Molecular recognition of a DUF2199 protein by a helical minibinder

The starting design is a 74-residue minibinder that lays three helices and an acidic tail against a DUF2199 domain-containing protein from Hahellaceae. All structures and binding effects described here are computed, and only experiment could confirm them.

Target sequence: MNCSCCGKDISTFALDRAYQMPDAIWRISPAERLARAQIDADLCKLDDRYFLRGIIRIAIRDSDRFFEWGVWAEVPGEDFFAYVRAYERDNSRQTPFLGILANEMAGYSGTRGLGVSVQLGTATQRPAITVVDAEHSLGQDQRTGYALERVHEFHPRPSLAAVLPRTALH

Starting design: MTKEEKFELFKRKLRENGLSGFLDVDFEGMSLEELQRFLAKFFAAVAEAYESSPQTRLFTRLFREVFFSEDDDQ

Binder helix 2 runs from target L34 to the loop carrying D40, A41 and D42. From helix 3, R64 pairs with that loop's aspartates, while F68 nestles among target residues including I39, L43, F80 and V84. The binder's K3 hydrogen-bonds to target backbone, and its tail residues E70 and D73 pair with target R85 and K45. This design is the current lead at the outset.

The first variant combines Q36->F and R64->H. Binder Q36 rests on target L34, and R64, besides its salt bridges, lies against target L43 and Y87. In the prediction, the pair appears to impair binding severely. No reliable pose emerges, plausibly because a short, mostly neutral histidine cannot replace arginine at the acidic loop.

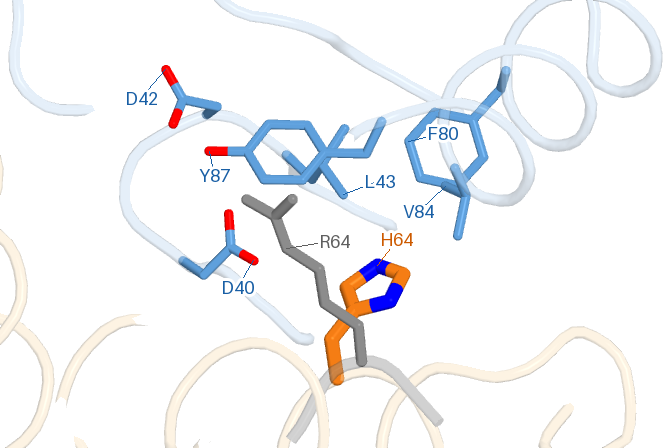
R64->H laid onto the earlier pose near target D40, D42, L43 and Y87, with the old side chain gray, the new one orange and target residues blue. Only one of the repeated predictions is pictured each time, with dashes for its possible hydrogen bonds; the text goes by what most predictions agree on, which may be fewer bonds.

R64->H next comes with S69->N, at a serine that grazes target F81. This yields a binder predicted to grip far less firmly than the current lead. Its placement is again uncertain, and suspicion falls on the shared loss of arginine.

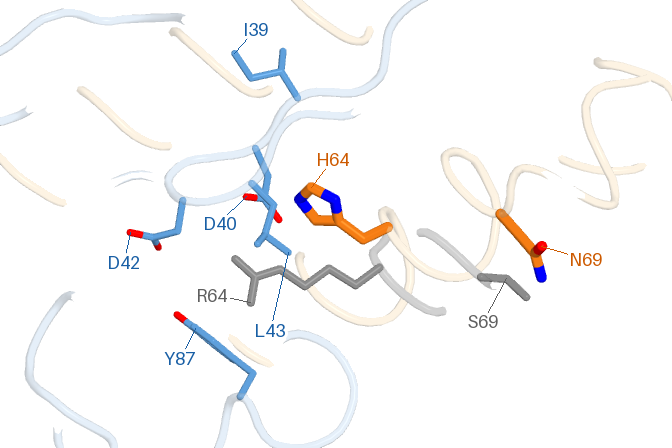
R64->H and S69->N laid onto the earlier pose near target D40, D42 and Y87.

Q36->L and R64->Q alter the same contacts with target L34 and the acidic loop. According to the prediction, this variant binds far worse than the current lead. It finds no dependable pose. Glutamine can hydrogen-bond but is neutral, which suggests that the loop needs a positive partner.

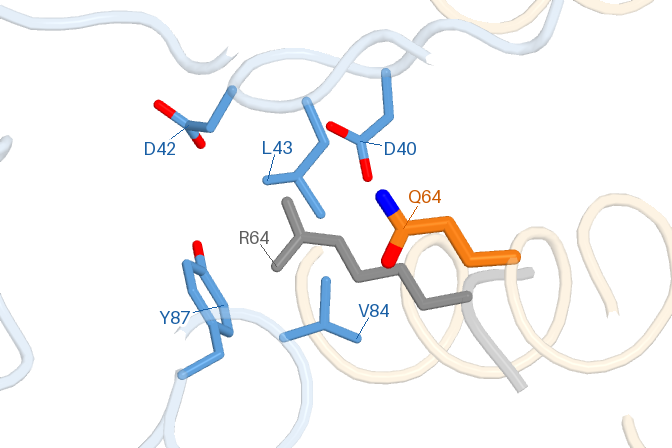
R64->Q laid onto the earlier pose near target D40, D42 and L43.

V46->I and F63->L change binder residues lying against target A41 and D40, respectively. With both in place, the target is expected to be engaged far worse than by the current lead. The loop may be sensitive to side-chain shape, but there is no trustworthy pose to show it.

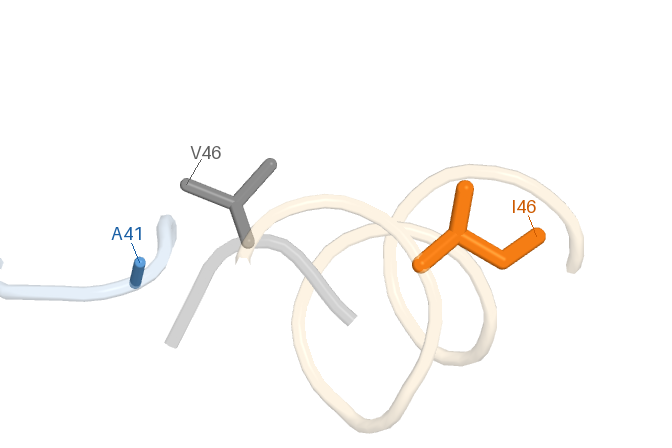
V46->I laid onto the earlier pose beside target A41.

T60->R and F63->H both sit by target D40, which the threonine brushes and the phenylalanine leans on. This form is predicted to perform better than the current lead, and both edits are carried forward. R60 makes salt bridges to target D40 and D42 and a hydrogen bond to Y87, while binder H63 and K3 hydrogen-bond to target Q38. Binder R64 trades the aspartates for target E88. The gain probably reflects a better match to this polar, acidic surface, though neither edit can be credited alone.

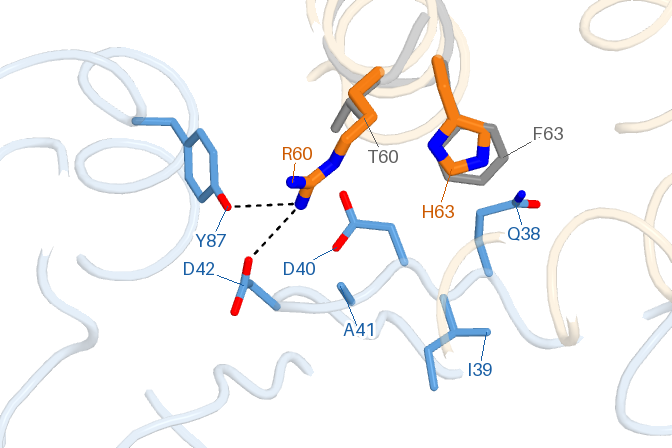
T60->R and F63->H with target Q38, D40, D42 and Y87.

Q36->F is now paired with S52->K. Q36 touches target L34 and hydrogen-bonds to the backbone of R33, whereas S52 has no lasting contact. The edits appear to impair modelled binding. F36 lies against target R33 and L34 but gives up the hydrogen bond. Either that loss or an indirect effect of K52, which stays off the target, could be responsible.

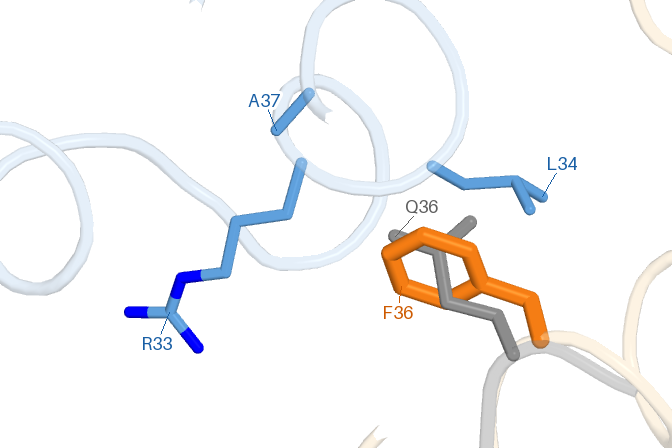
Q36->F with target R33, L34 and A37.

Q55->A and E65->K change helix 3 residues that have no steady partner on the target. They yield a binder expected to grip far less firmly than the current lead. No clear pose results, and the contacts do not explain why.

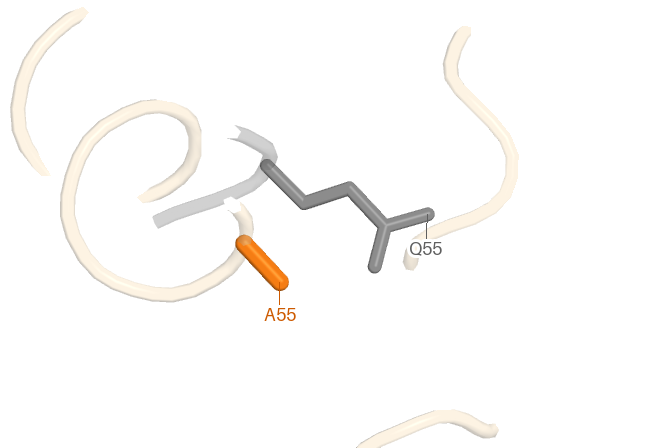
Q55->A, with no target residue near enough to draw.

H63->F and R64->H replace the histidine bonded to target Q38 and the arginine that meets target L43, Y87 and E88. The prediction has this variant binding worse than the current lead. F63 only skims the target, and H64 hydrogen-bonds to target D40 but has no salt bridge to E88. The lost polar links are a likely cost. A pose survives with H64 this time, perhaps because binder R60 now holds the acidic loop.

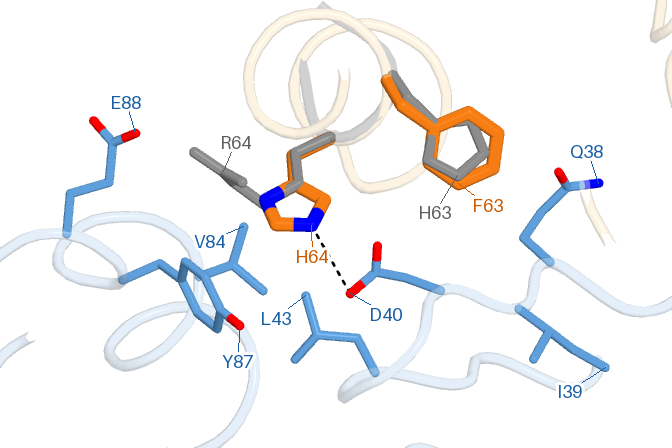
H63->F and R64->H with target Q38, D40, Y87 and E88.

F43->H changes a ring resting on target D40 and A41, and E70->S a glutamate that touches target F81 and pairs with R85. With these edits, computed engagement is far worse than for the current lead. The binder shifts, H43 hydrogen-bonds to target D42, and S70 scarcely reaches F81. The new bond seems poor compensation for a hydrophobic ring and a salt bridge.

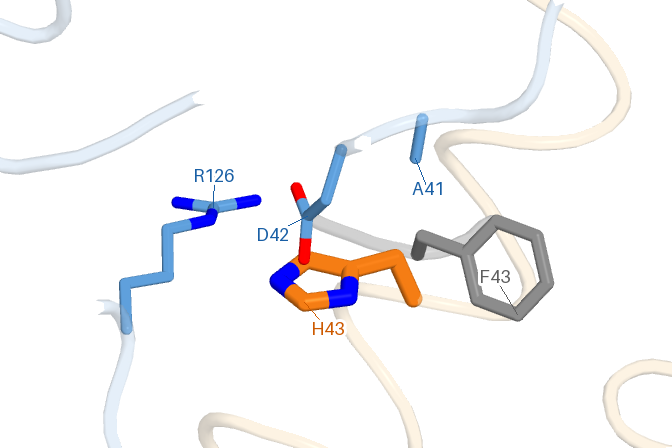
F43->H near target A41, D42 and R126, with the old binder laid onto the new pose.

L39->I and V66->I involve a leucine that grazes target Q38 and a valine with no persistent contact. This form is predicted to perform far worse than the current lead. Neither isoleucine makes much contact, yet binder K3 loses its bond to target Q38, and R60 its salt bridge to D40. Altered packing within the binder may have displaced them.

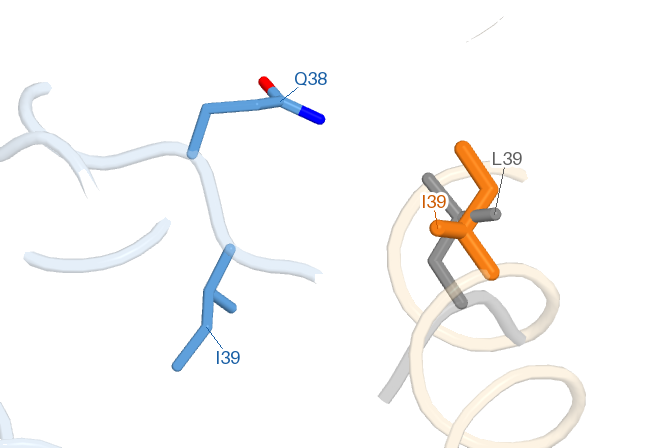
L39->I with target Q38 and I39.

L32->P and Q36->F change two residues lying on target L34, the glutamine also bonding to the backbone of R33. Together they appear to improve predicted binding, and the variant becomes the current lead. P32 largely withdraws from target L34, binder F7 gains contact there, and F36 spreads across target R33, L34, A37 and Q38. Since Q36->F fared worse with other partners, proline may let the ring settle more fully, although neither edit is tested alone.

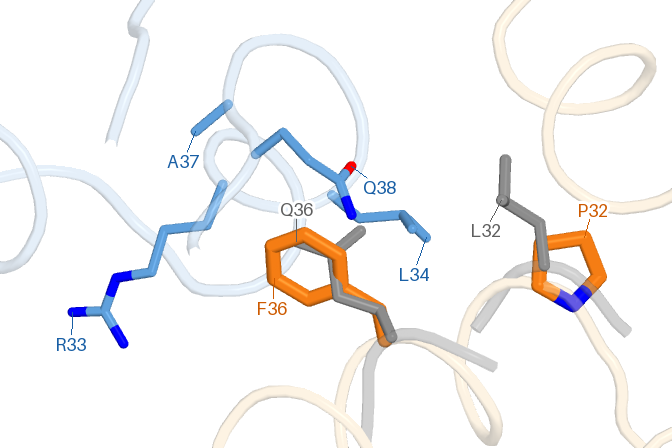
L32->P and Q36->F with target R33, L34, A37 and Q38.

F43->L replaces the ring on target D40 and A41, and T56->Y a threonine with no regular contact. The resulting binder is computed to grip far less firmly than the current lead. The pose moves, and both new residues merely brush target A41. Both replacements of F43 thus accompany a shift, suggesting that its ring helps seat helix 2.

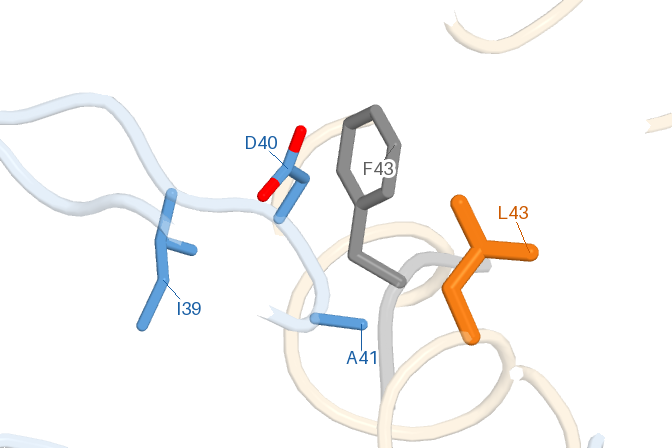
F43->L with target I39, D40 and A41.

K3->S and F7->L alter helix 1, where K3 bonds to target Q38 and the backbone of L34 and A37, and F7 leans on L34. According to the prediction, the variant binds far worse than the current lead. It has no convincing pose, possibly because the smaller side chains cannot secure this edge of the interface.

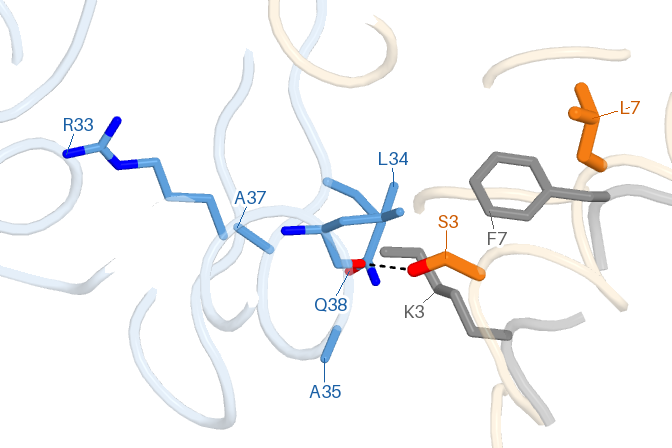
K3->S and F7->L with target L34, A37 and Q38.

A45->I and A47->Q enlarge two alanines, the first grazing target L169 and the second bonding through its backbone to target R126. With them in place, the target is predicted to be engaged about as well as by the current lead, which is retained. Q47 adds contacts with target Q20, A41 and R53, while I45 finds no steady partner. Binder F36 loses touch with target Q38, which may offset the gains.

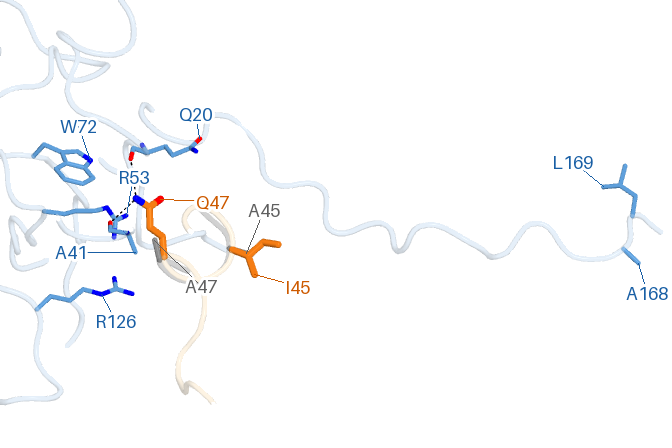
A45->I and A47->Q with target Q20, A41, R53, R126 and L169.

H63->Y changes the histidine that bonds to target Q38 and lies against D40, and Q74->E the unengaged final residue. This form is expected to perform far worse than the current lead. No reliable pose is found, and tyrosine may simply be too large for the site.

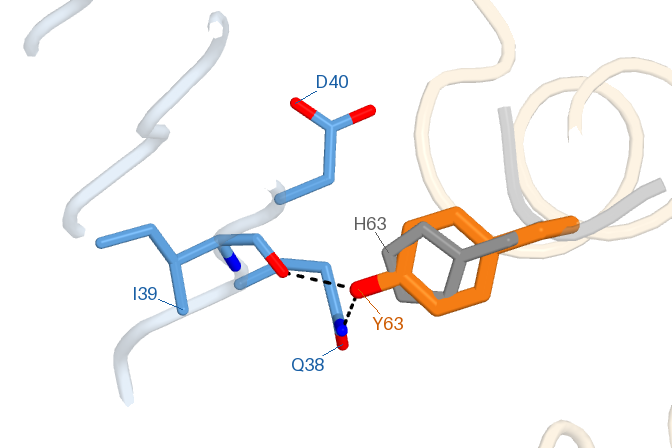
H63->Y with target Q38, I39 and D40.

A47->E and E70->T affect the alanine beside target R126 and the glutamate paired with target R85. They appear to impair computed binding. E47 forms salt bridges with target R53 and R126 but approaches the like-charged D42. T70 still touches target F81 but cannot pair with R85, and binder D73 loses its bonds to target K45 and Y50. Repulsion and a loosened tail probably outweigh the new bridges.

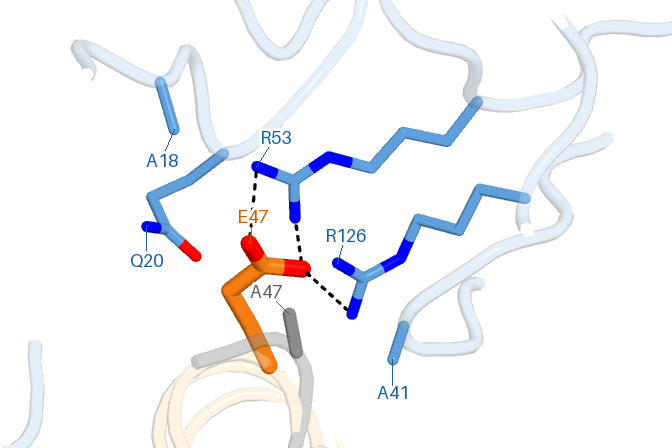
A47->E with target A41, R53 and R126.

E33->Q and R61->L neutralize a glutamate resting on target L34 and an arginine paired with target E88. They yield a binder predicted to grip far less firmly than the current lead. Q33 keeps its contact, but L61 hardly reaches E88, and binder R64 turns back to target D40 and D42. Leaving E88 without these partners is the likeliest cost.

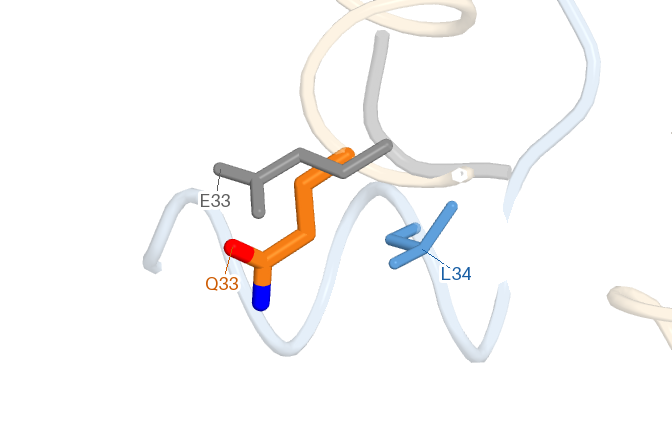
E33->Q beside target L34.

The best design overall carries L32->P, Q36->F, T60->R and F63->H. It has a confidently modelled interface and is predicted to bind far better than the starting design.

Final design: MTKEEKFELFKRKLRENGLSGFLDVDFEGMSPEELFRFLAKFFAAVAEAYESSPQTRLFRRLHREVFFSEDDDQ

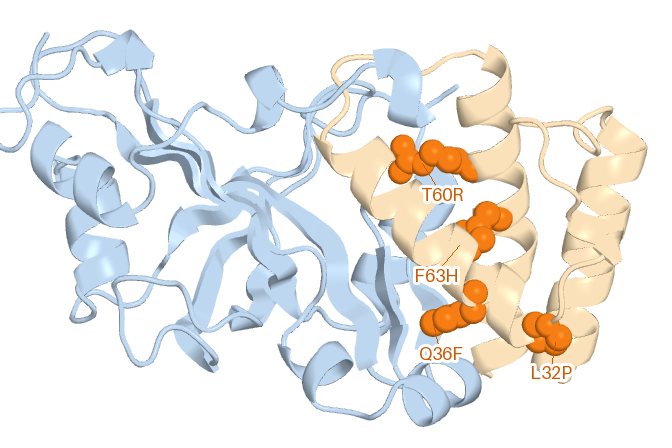
The whole final complex, with the target pale blue, the binder pale orange and side chains that differ from the start as orange spheres.

Against this target, the predictions favor positive charge spread over the acidic loops, with binder R60 at target D40 and D42, and R61 and R64 at E88. They favor hydrogen-bonding side chains at binder positions 3 and 63, facing target Q38. Aromatic rings supply much of the packing: F36, in the company of P32 and F7, around target L34, F43 on D40 and A41, and the unedited F68 among I39, L43, F80 and V84. An acidic tail, through E70 and D73, complements target R85 and K45.

The predictions disfavor neutral replacements for R61 or R64, smaller residues at binder positions 3, 7, 43 and 70, and leucine or larger rings at 63. Extra contacts from position 47 bring no evident gain, and even conservative or outlying edits can be costly. Because the edits come in pairs, each preference for a single position remains an inference.